# Nanobody substitutions against a Bacillota phage tail assembly protein

Target, the phage tail assembly protein: MAYEQKKDTINGVDYTFQKVPPREWVKIRQRCKDKNGQALEEKLYDEILSHIVVTPKITMDDFEEVEDMEAVMEAAITFQCRRAETV

Starting nanobody, numbered sequentially along the chain: QVQLQESGGGLVQPGGSLRLSCAASGSTSGILEMGWYRQAPGKQREQVATIFASGDTDYADSVKGRFTISRDNAKNTVYLQMNSLKPEDTAVYYCNAAQLLPGMRLEDSWGQGTQVTVSS

All structures and binding outcomes here were predicted from modelled complexes, and none was measured.

## CDR2 and CDR3 around the target's helices

Trial 1 made D56S, T57R and D58N in CDR2 of the starting nanobody, the first reference. D56 rested on target P22 and T57 grazed it, while D58 touched target P22, R23 and V26 and formed a salt bridge with R23. Predicted binding was greatly reduced. The bridge disappeared and S56 hardly reached P22. Replacing two acids and adding an arginine probably suited this basic patch poorly.

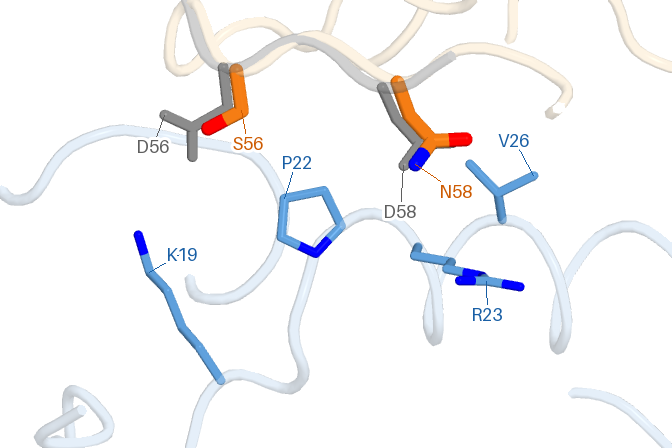
D58N and D56S near target P22, R23 and V26, with old side chains gray, new ones orange and target residues blue. Here and below, any dashes link polar atoms that lie close in one sampled model; the text counts only contacts that most of the models share.

Trial 2 combined T50N, D56N and T57M. T50 brushed target V26, and the other two lay by target P22. The modelled interaction became much weaker. These contacts hardly changed, but binder Q47 and D58 lost hydrogen bonds to target R23, suggesting an indirect effect.

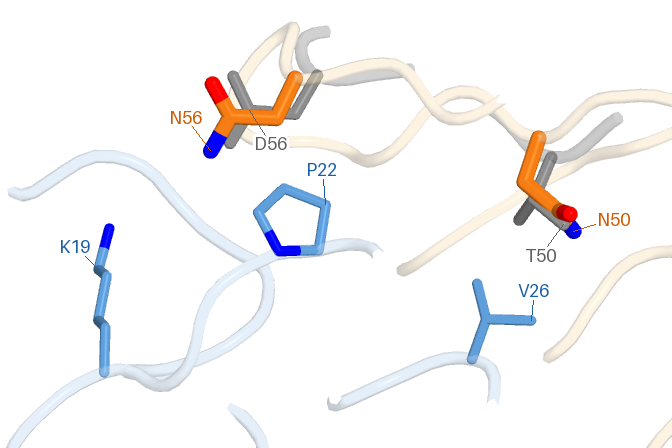
D56N and T50N near target P22 and V26.

Trial 3 introduced Y59W in CDR2 and G103T and R105L in CDR3. Y59's backbone hydrogen-bonded to target R23, while G103 and R105 skimmed target E70 and E41, respectively. Predicted binding was reduced. W59 kept the bond and L105 settled against E41. Removing a positive charge near that glutamate may have contributed.

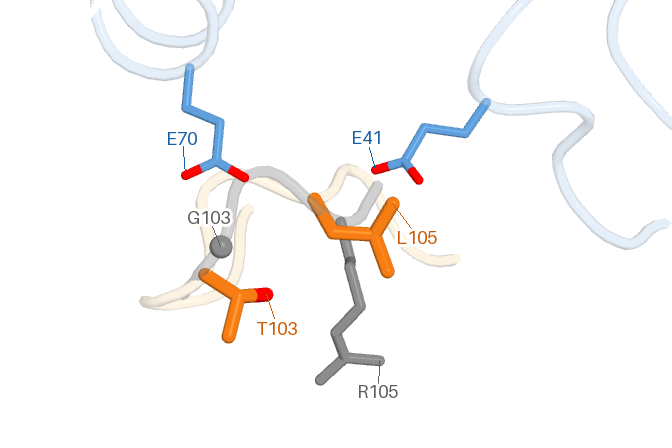
R105L and G103T beside target E41 and E70.

Trial 4 tested D58N alone, at the salt bridge to target R23. The result was a large predicted loss. N58 touched the same residues and hydrogen-bonded to R23, so a neutral amide of similar size apparently could not replace the charge.

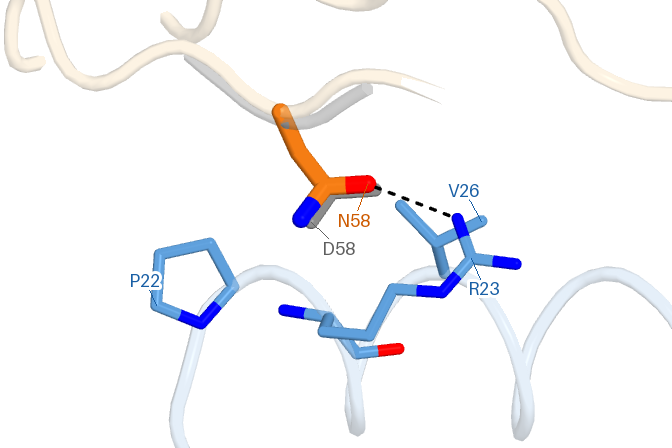
D58N with target P22, R23 and V26.

Trial 5 made L106N in CDR3, where leucine leaned against target R29. This was predicted to impair binding severely, and the nanobody could not be placed reliably. Asparagine probably offered too little nonpolar surface for the arginine's long side chain.

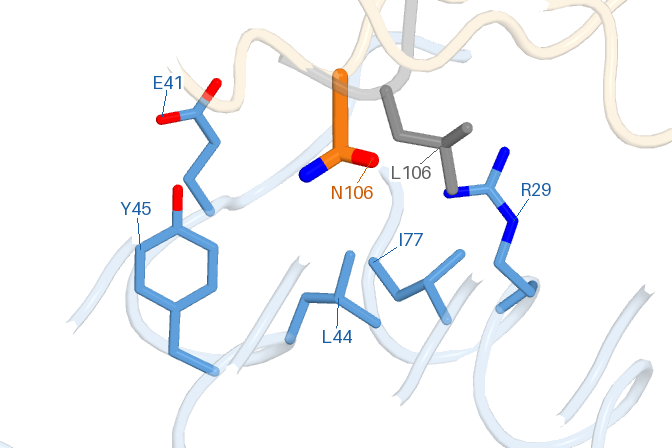
L106N among target R29, L44 and I77.

Trial 6 joined G55D and D58Y in CDR2 with A98S in CDR3. G55 and A98 lightly touched target R83 and R29, respectively, and D58 paired with target R23. Predicted binding improved, and this design became the reference. Y58 lay against target R23 and V26, while binder D61 took up a salt bridge with R23. D55 made no lasting contact and S98 stayed marginal. Aromatic packing and the new bridge may have offset the lost charge, though no substitution was isolated.

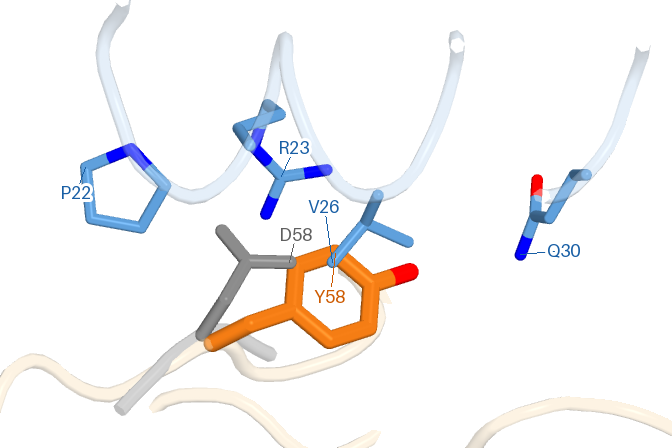
D58Y beside target R23, V26 and Q30.

## CDR2 and CDR1 near the target's P22, W25 and C81

Trial 7 made Y58N, replacing the ring against target R23 and V26. The modelled interaction weakened sharply, leaving no dependable pose. Asparagine had neither aspartate's charge nor tyrosine's broad surface, which could explain both losses with this residue.

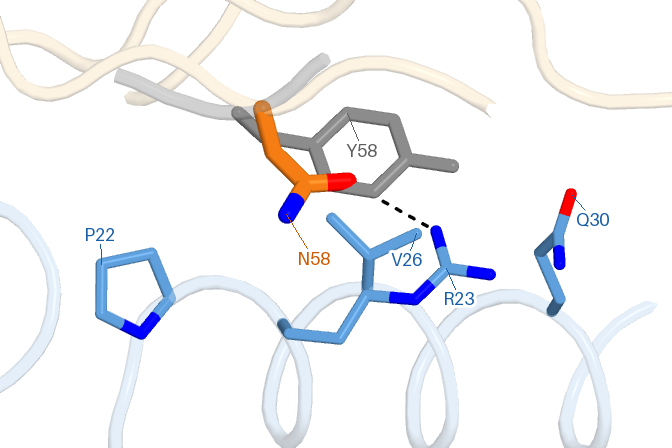
Y58N near target R23 and V26.

Trial 8 tested S54T. Serine touched target R82 and R83 and shared a backbone hydrogen bond with target C81. A large predicted loss followed. T54 still touched both arginines, but its backbone bond to C81 vanished, along with binder A53's bond and F52's packing there. The extra methyl branch probably disturbed a tightly fitted turn.

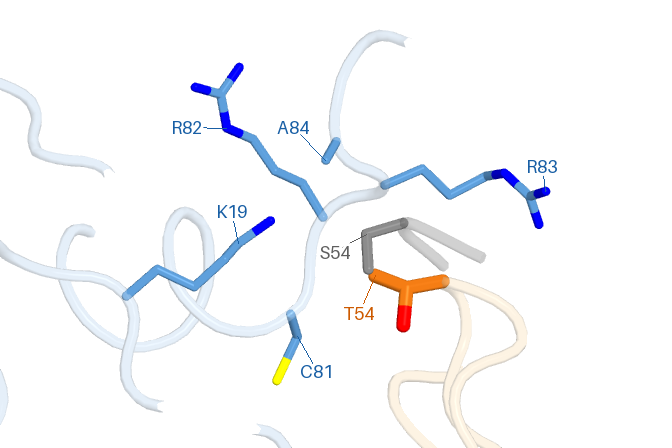
S54T beside target C81, R82 and R83.

Trial 9 made D56G, removing a side chain that rested on target P22. Predicted binding fell steeply, and the pose became uncertain. That modest contact hardly explains so much, although glycine may also have loosened CDR2.

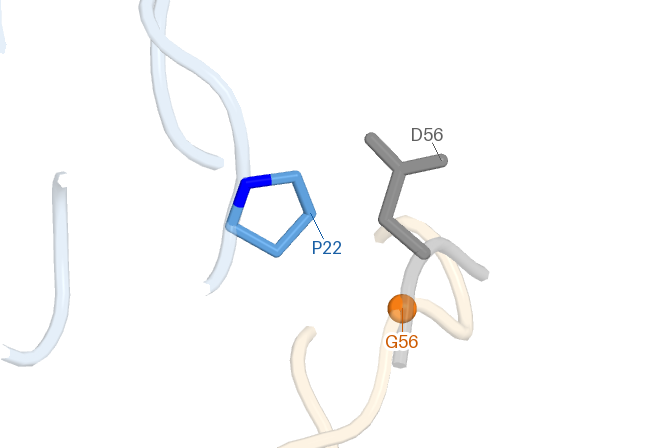
D56G next to target P22.

Trial 10 tested E33G in CDR1, where glutamate formed a salt bridge with target R29. Predicted binding was essentially unchanged, and the reference stayed. G33 made no persistent contact, so this bridge seemed dispensable here, perhaps because its attraction barely repaid the cost of shedding water.

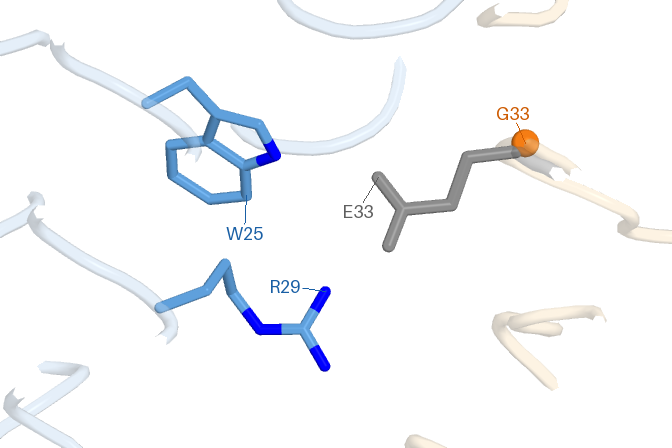
E33G near target W25 and R29.

## The three loops along the target's R29, I77 and C81

Trial 11 combined G30F, F52L and M104F. G30 grazed target R82, F52 covered target P22, W25, V26 and C81, and M104 lay among target Y45, E70, M73, E74 and I77. The modelled interaction got much weaker. F30 found no regular partner, F104 kept methionine's neighbours, and L52 retained only W25. Losing the ring at 52 was a plausible cause, though untested alone.

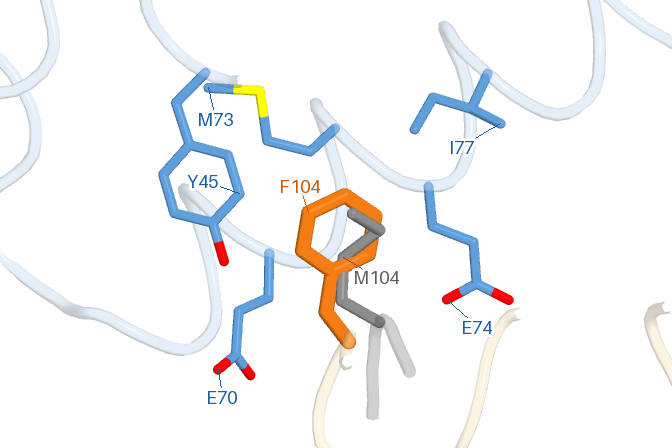
M104F among target Y45, E70, M73, E74 and I77.

Trial 12 made L106Y, changing the leucine against target R29. It gave a predicted gain and became the reference. Y106 hydrogen-bonded to R29, still lay against it, and reached target L44 and I77. The larger ring probably filled nonpolar space that leucine left open and asparagine could not cover.

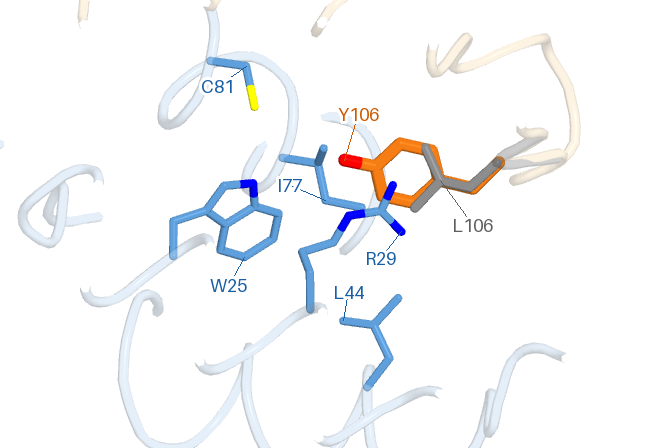
L106Y with target R29, L44 and I77.

Trial 13 introduced L32F, E33L and S54G. L32 touched target C81 and R82, E33 bonded to target W25 and R29, and S54 held the backbone link to C81. Predicted binding was strongly reduced, with no trustworthy pose. Crowding at 32 or flexibility at 54 could have contributed, but the effects were not separable.

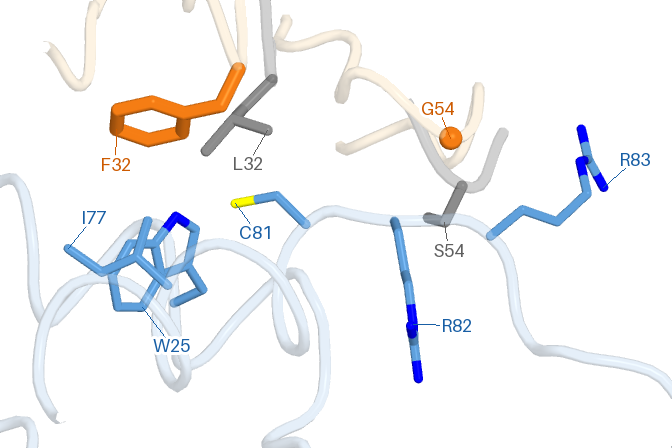
L32F and S54G near target C81, R82 and R83.

Trial 14 made G30Y, L32E and D108I. G30 skimmed target R82, L32 rested on target C81 and R82, and D108 in CDR3 formed salt bridges with target R29 and K33. Together they were predicted to impair binding greatly. Y30 stayed peripheral and E32 gained a bridge to R82, but I108 lost both of aspartate's. The new charge pair apparently did not compensate for the other changes.

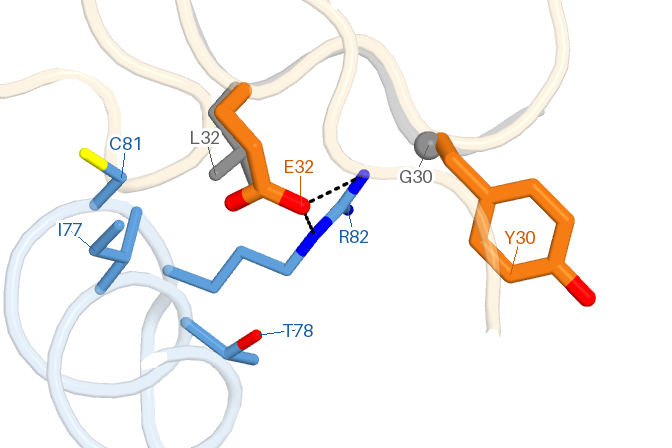
L32E and G30Y near target I77, C81 and R82.

Trial 15 combined F52W, S54K and Y106T. F52 touched target W25, V26 and C81, S54 bonded to target C81 and R83, and Y106 spanned target R29, L44 and I77. The predicted loss was large, and no convincing complex emerged. Extra bulk in CDR2, a lysine beside arginines and the missing ring at 106 were all possible causes.

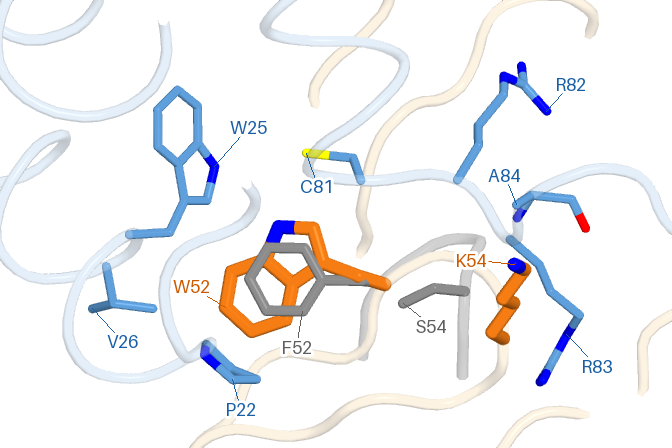
F52W and S54K laid onto the reference pose, near target W25, C81, R82 and R83.

Trial 16 made the reversions Y58D and S98A together with M104S. Y58 lay against target R23 and V26, S98 hydrogen-bonded to target R29, and M104 stretched across target Y45, E70, M73, E74 and I77. The modelled interaction got stronger, making this the reference. D58 regained its bridge to R23, and A98 only brushed R29. S104 hydrogen-bonded to the target backbone at E70 and E74, and through its own backbone to Y45. These polar contacts may have outweighed the lost packing, although individual contributions remained unknown.

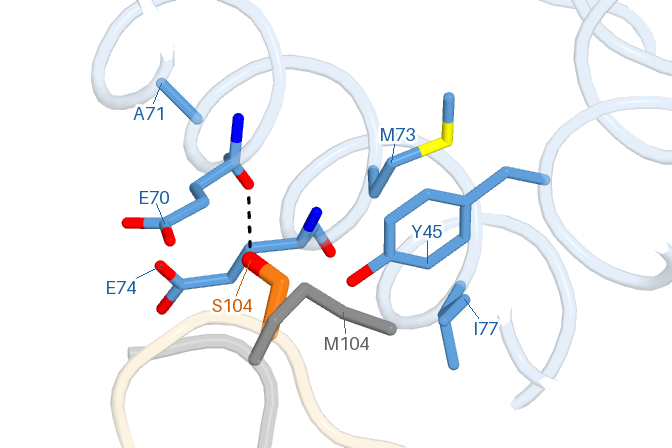
M104S among target Y45, E70 and E74.

## The whole interface

The design from trial 16 was the best overall, carrying G55D, M104S and L106Y relative to the start. Its predicted binding was greatly improved, and in its confidently modelled interface D55 formed a salt bridge with target R83.

Final nanobody: QVQLQESGGGLVQPGGSLRLSCAASGSTSGILEMGWYRQAPGKQREQVATIFASDDTDYADSVKGRFTISRDNAKNTVYLQMNSLKPEDTAVYYCNAAQLLPGSRYEDSWGQGTQVTVSS

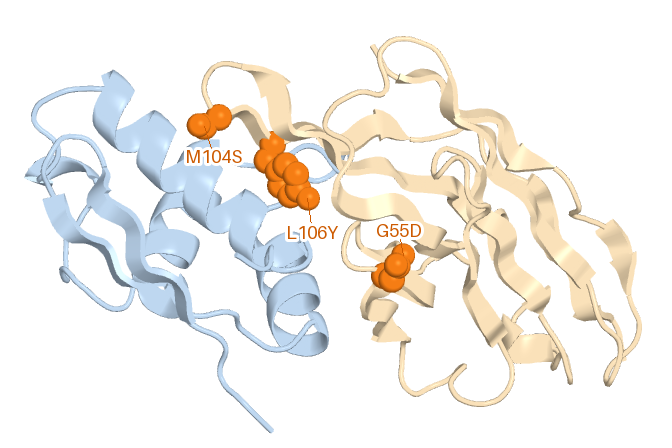
The final complex, with the target pale blue, the binder pale orange and side chains differing from the start as orange spheres.

The predictions favored acidic binder residues facing the target's basic ones: D58 at R23, D108 at R29 and K33, and possibly D55 at R83. Tyrosine was also accommodated at 58, and not every salt bridge mattered, since E33 could be removed without an evident cost.

They also favored a large aromatic residue at binder position 106, reaching target R29, L44 and I77. This was the only predicted gain traced to one substitution. In CDR2, they favored keeping D56 against target P22 and a small serine at 54, preserving the backbone bonds to target C81. Evidence for L32 and F52 around target C81, and for a small polar residue at 104 near target E70 and E74, came only from combined substitutions.

The clearest things to avoid, by these predictions, were asparagine at binder positions 58 or 106, threonine at 54 and glycine at 56.